Engineer: The site on this bacterial DUF4286 family protein is mostly helical, with acidic, basic and aromatic side chains close together. How does a nanobody satisfy such a mixture?

Target: MTAYFIVRAEVEPDARDAFDRWYETEHLPDAVAALGAAGASRGWSGVEDNVHVAFYEFADMAAVQRMMASDALKGMIAEFSRHWDGKVTRTRDAVELIQKI

Starting nanobody: QVQLAESGGGLVQPGGSLRLSCSASGGDFDRLSFGWYRQAPGKQRELVASIGSALSLVTNYADSVKGRFTISRDNVEKRVYLEMNNLKPEDTAVYYCNAAFLGIEYWGQGTQVTVSS

Analyst: Every structure and outcome here is a computed prediction, untested by experiment. Numbering runs sequentially along each chain, without an antibody scheme. The best design so far is the parent.

Engineer: Take S53T in CDR2, where serine hydrogen-bonds to target E26. With only that difference, would binding stay the same?

Analyst: No, it is predicted to decrease. Threonine keeps the bond and packs against E26, but binder L102 loses target A34. The added methyl may shift the fit.

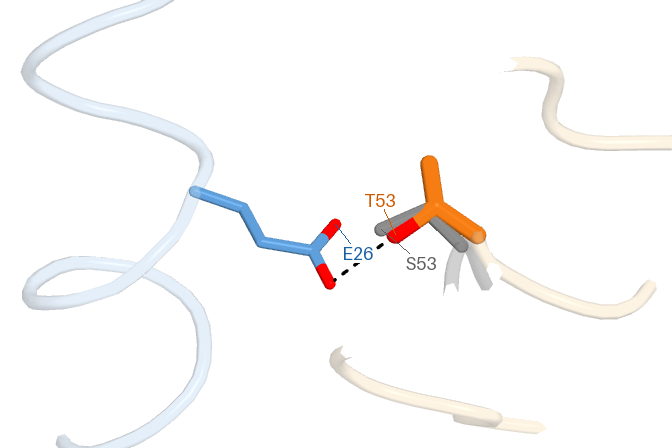
S53T beside target E26, with the old side chain gray, the new one orange and target residues blue. Each close-up shows one of several predicted models, with close polar atoms joined by dashes; the discussion ignores those that don't recur across predictions.

Engineer: S53G removes that hydroxyl, while F101E in CDR3 replaces a ring grazing target D30. Stronger or weaker?

Analyst: Much weaker in the prediction, with no reliable pose. The missing hydroxyl or an acid near D30 could be responsible.

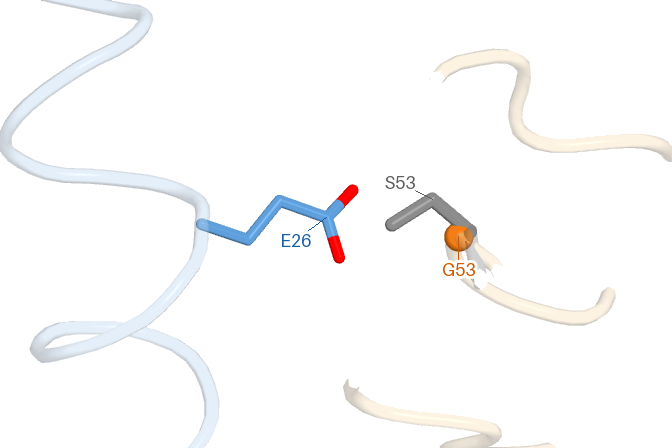
S53G overlaid on the parent's pose, near target E26.

Engineer: G52 in CDR2 just brushes target E26 and H83. Would G52E outcompete the parent?

Analyst: No, it would plausibly lose badly. No convincing complex emerges, perhaps because glutamate brings bulk and negative charge beside E26.

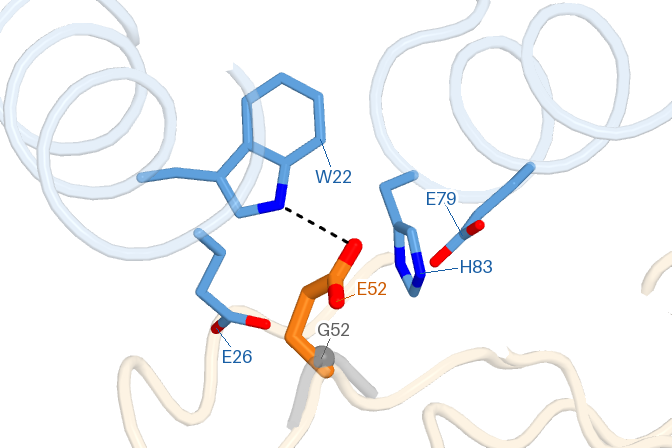
G52E with target W22, E26, E79 and H83.

Engineer: Next come S50M and A100R. In CDR2, S50 hydrogen-bonds to target H83 and the R82 backbone; in CDR3, A100 skims target E79 and R82. Is affinity gained or lost?

Analyst: Predicted affinity rises, making this the parent. M50 packs on R82 and H83. R100 forms a salt bridge with E79 and bonds to the target's G75 backbone, despite R82's positive charge nearby. Binder S33 gains bonds to R82, while binder E105 loses its salt bridge there. Neither replacement alone can be credited from this design.

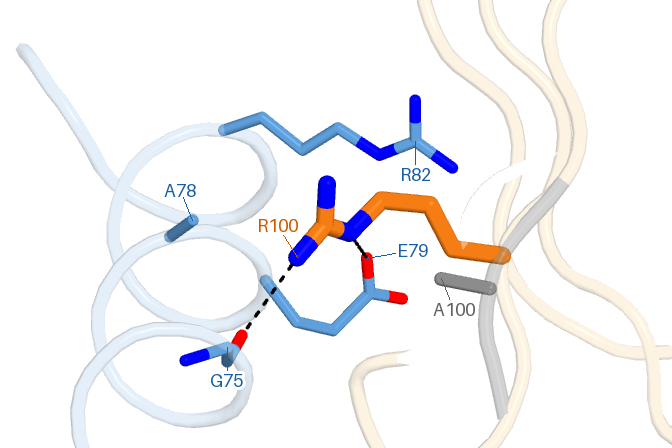
A100R with target G75, A78, E79 and R82.

Engineer: S56 in CDR2 lies against target W22 and hydrogen-bonds to E26. Would S56D leave binding unchanged?

Analyst: No, computed binding falls. Aspartate gains a bond to target H83, but puts a negative charge where a hydroxyl partnered E26, which probably costs more.

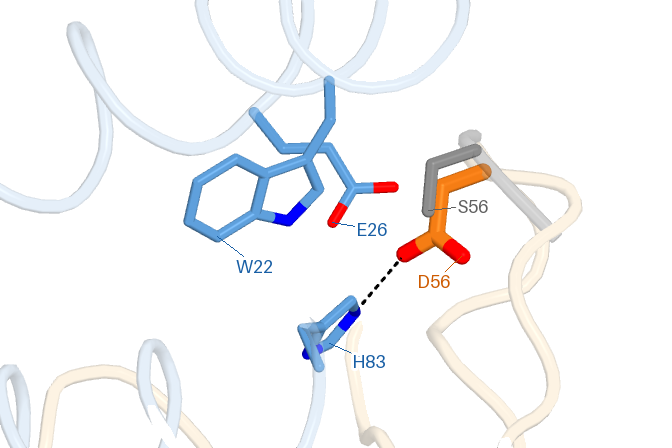
S56D with target W22, E26 and H83.

Engineer: M50S restores serine where methionine rests on target R82 and H83. Is that a stronger or weaker binder?

Analyst: Stronger, as modelled, and it becomes the parent. Serine recovers its bonds to H83 and the R82 backbone, suggesting this spot prefers a small polar group. The backbones of binder S53 and L55 also bond to target E26 and T25. Only A100R now differs from the start, so it is favorable by itself.

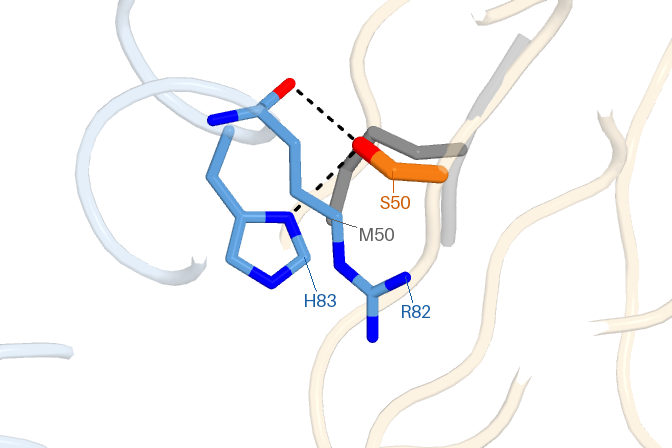
M50S with target R82 and H83.

Engineer: Would G52S, at the glycine hardly reaching target E26 and H83, beat the parent?

Analyst: Plausibly yes, by the prediction, and it is carried forward. Serine packs against H83, perhaps filling a small gap, although binder V58 loses H83 and L55 loses its backbone bond to target T25.

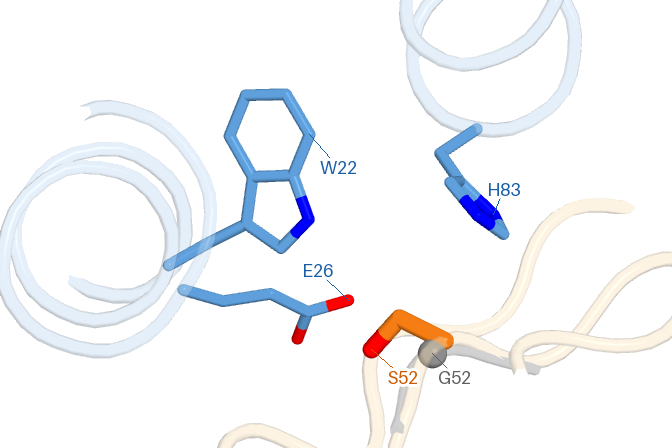
G52S with target W22, E26 and H83.

Engineer: R31 in CDR1 forms a salt bridge with target D30, and L55 in CDR2 covers target T25 and E26. What do R31S and L55N together do to affinity?

Analyst: They lower predicted affinity. S31 finds no lasting contact and N55 only grazes T25. Losing either the charge pair or the nonpolar cover could explain it.

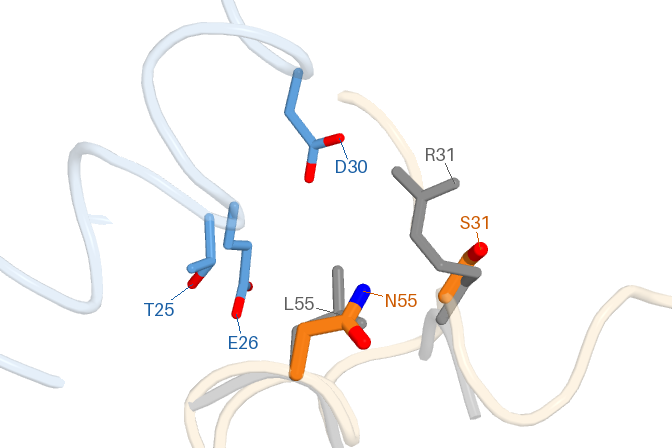
L55N and R31S with target T25, E26 and D30.

Engineer: R100 now lies along target A78, E79 and R82. Would binding hold with R100K?

Analyst: No, it is predicted to drop sharply, with no dependable pose. Lysine keeps the charge, so arginine's reach and flat guanidinium group may be what counts.

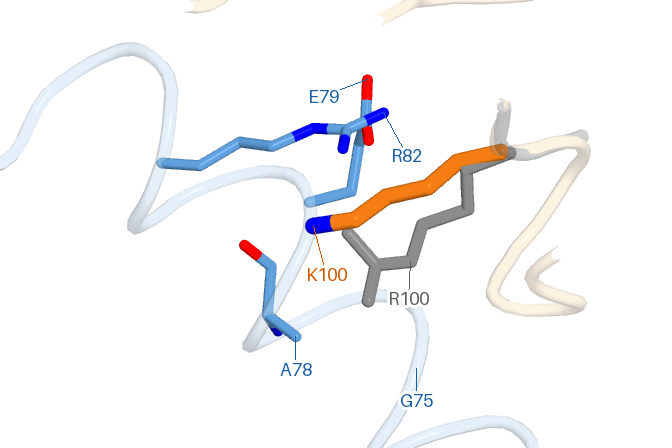
R100K overlaid on the parent's pose, near target G75, A78, E79 and R82.

Engineer: S33 in CDR1 hydrogen-bonds to target E79 and R82. Would you call S33T stronger or weaker?

Analyst: Far weaker, as computed. Threonine keeps those bonds and packs on E79, while binder R100 trades target A78 for the G75 backbone. These contacts don't explain so large a loss.

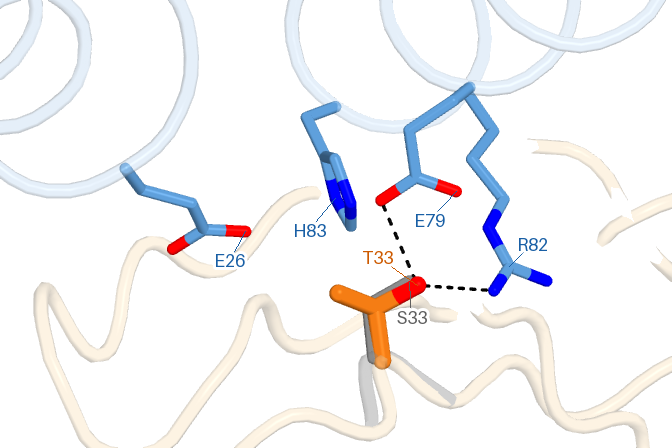
S33T with target E26, E79, R82 and H83.

Engineer: S52 sits against target H83. Could S52Y outcompete the parent?

Analyst: No, it is expected to lose heavily. The model cannot place it confidently, probably because the ring needs more room than exists.

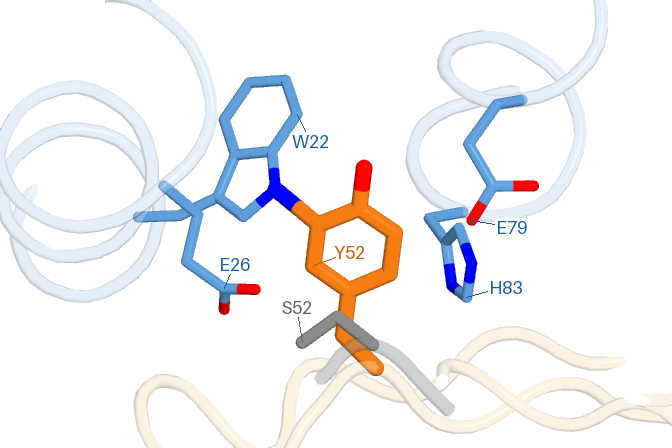
S52Y with target W22, E26, E79 and H83.

Engineer: Does R100Q, replacing the arginine across target A78, E79 and R82, gain or lose affinity?

Analyst: It loses predicted affinity. Glutamine touches E79 and bonds to the target's G75 backbone, but gives up A78 and R82, and binder Y37 loses its bond to R82. The shorter side chain seems to cover too little.

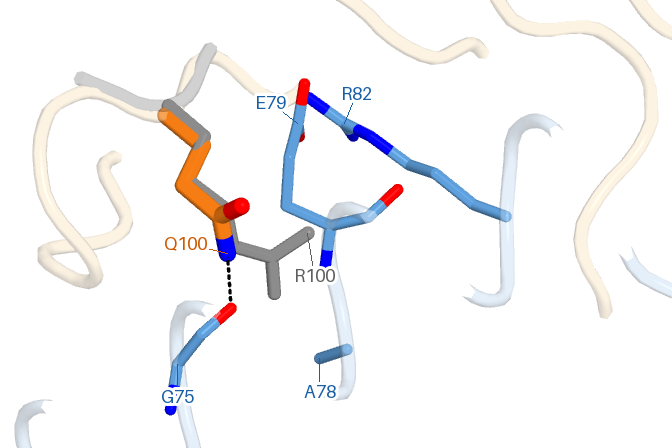
R100Q with target G75, A78, E79 and R82.

Engineer: L102 in CDR3 rests on target D30 and A33. With L102P, does binding stay the same?

Analyst: No, modelled binding decreases. Proline contacts D30 and target M76 but leaves A33, and binder R100 loses target A78. Its short, rigid ring may reshape the loop.

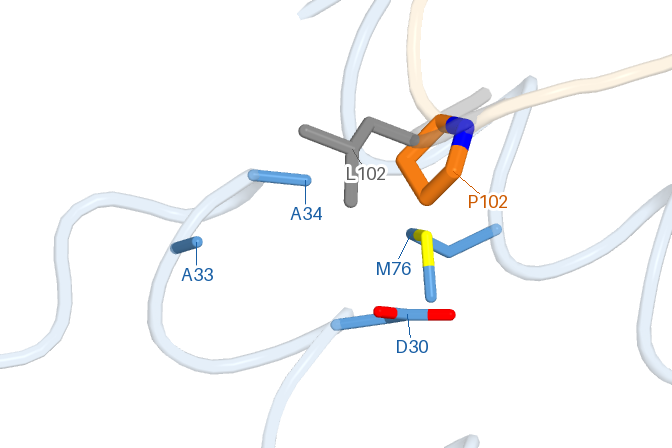
L102P with target D30, A33, A34 and M76.

Engineer: G35 in CDR1 scarcely meets target R82, and S56 contacts target W22 and E26. Are G35D and S56E together stronger or weaker?

Analyst: Much weaker by prediction, without a credible pose. Repulsion from E26 would fit the S56D result, but crowding at binder position 35 could also contribute.

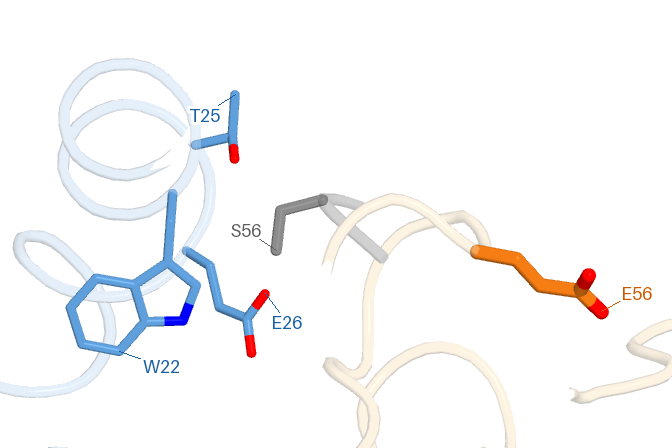
S56E overlaid on the parent's pose, near target W22, T25 and E26.

Engineer: Would L102R, at the leucine on target D30 and A33, win against the parent?

Analyst: Plausibly not; they look evenly matched in the prediction, and the parent stays. Arginine keeps both contacts and adds a salt bridge to D30, whose benefit may be offset by the cost of shedding water.

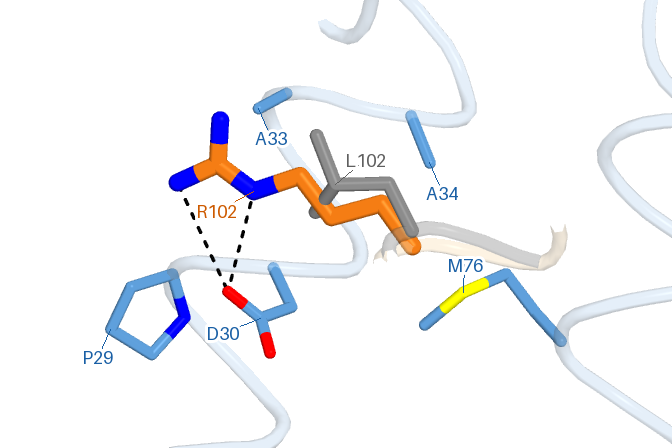
L102R with target P29, D30, A33, A34 and M76.

Engineer: S50 bonds to target H83 and the R82 backbone. How does S50R affect affinity?

Analyst: Predicted affinity falls steeply, and the pose becomes uncertain. Arginine likely brings excess bulk and a repelling charge beside R82.

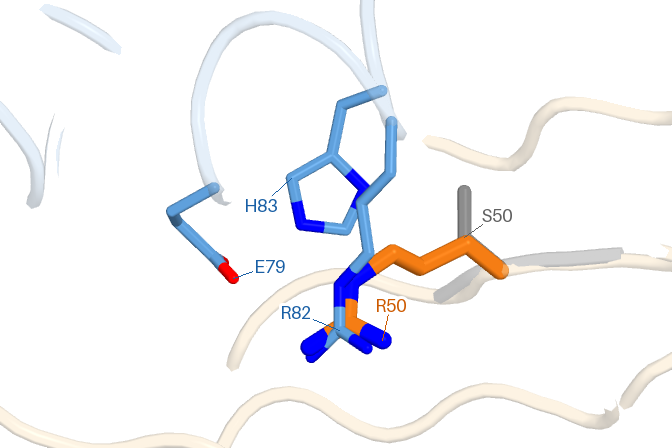
S50R overlaid on the parent's pose, near target E79, R82 and H83.

Engineer: If S52H replaces the serine against target H83, is binding unchanged?

Analyst: No, computed binding drops greatly, with no trustworthy pose. As with glutamate and tyrosine, size is the likely problem.

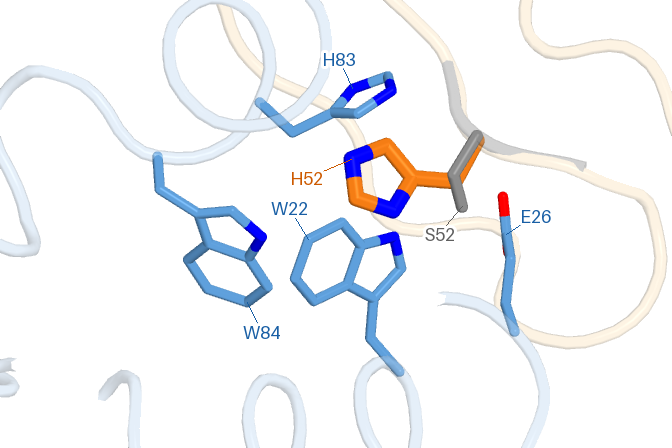
S52H overlaid on the parent's pose, near target W22, E26, H83 and W84.

Engineer: S33P replaces the serine bonded to target E79 and R82. Stronger or weaker?

Analyst: Far weaker, as predicted. Proline packs on E79 and keeps the backbone bond to R82, but has no hydroxyl. Since threonine also suffers, serine's small shape may matter alongside its bonds.

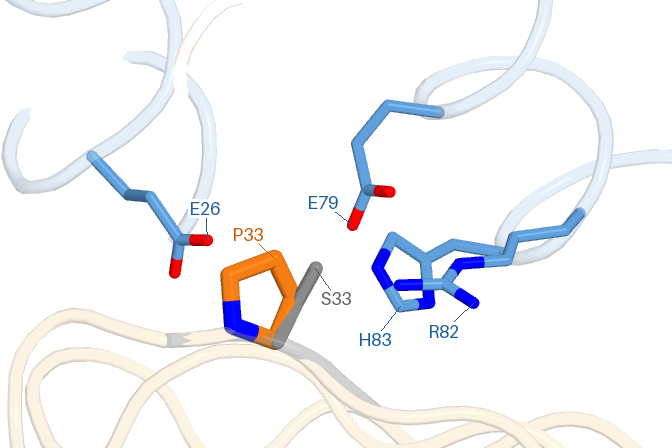
S33P with target E26, E79, R82 and H83.

Engineer: V58 in CDR2 contacts target W22 and W84, and R100 spans target A78, E79 and R82. Would V58Y with R100G outcompete the parent?

Analyst: No, it would plausibly lose in the model. Tyrosine leaves W22, packs on target A18, H83 and W84, and bonds to K87. Glycine hardly reaches R82, and binder S33 loses its bonds there, though binder E105 regains its salt bridge. Removing arginine may outweigh the gains, but tyrosine's own effect is unresolved.

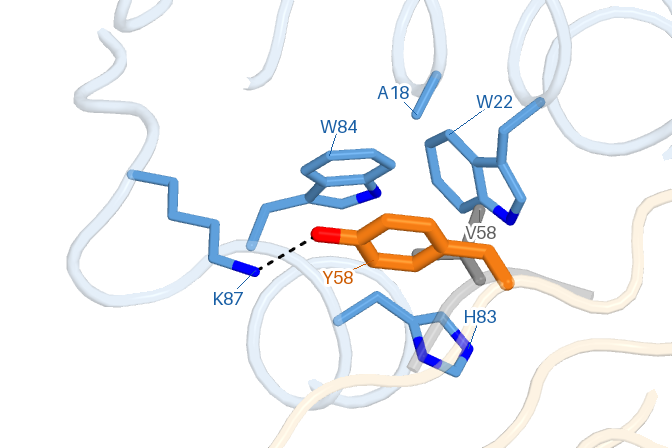
V58Y with target A18, W22, H83, W84 and K87.

Engineer: Which design is best overall?

Analyst: The one carrying G52S and A100R, predicted to be far better than the start, with a confidently modelled interface.

Its sequence: QVQLAESGGGLVQPGGSLRLSCSASGGDFDRLSFGWYRQAPGKQRELVASISSALSLVTNYADSVKGRFTISRDNVEKRVYLEMNNLKPEDTAVYYCNARFLGIEYWGQGTQVTVSS

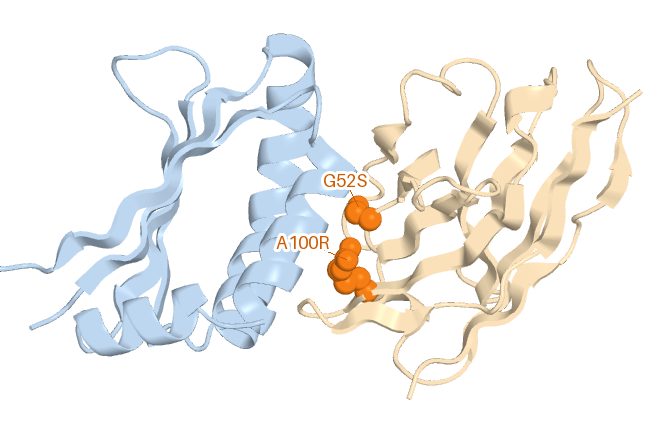
The final complex, target pale blue and binder pale orange, with side chains that differ from the start as orange spheres.

Engineer: What does this target want from a binder?

Analyst: The predictions favor small serines at binder positions 33, 50 and 52 around target E79, R82 and H83, and at 53 and 56 beside target E26. They favor arginine specifically at binder position 100, along the target's A78, E79 and R82, while 102 accepts leucine or arginine over target D30 and A33.

The binder's framework also holds this region, with Y37 and L47 on target R82 and N60 bonding to the backbone around H83. Binder R31, L55 and V58 supply a salt bridge and nonpolar packing, though none is changed alone.

The predictions disfavor large side chains at binder positions 50 and 52, acids near target E26, proline at binder 33 or 102, and even threonine's extra methyl at 33 or 53.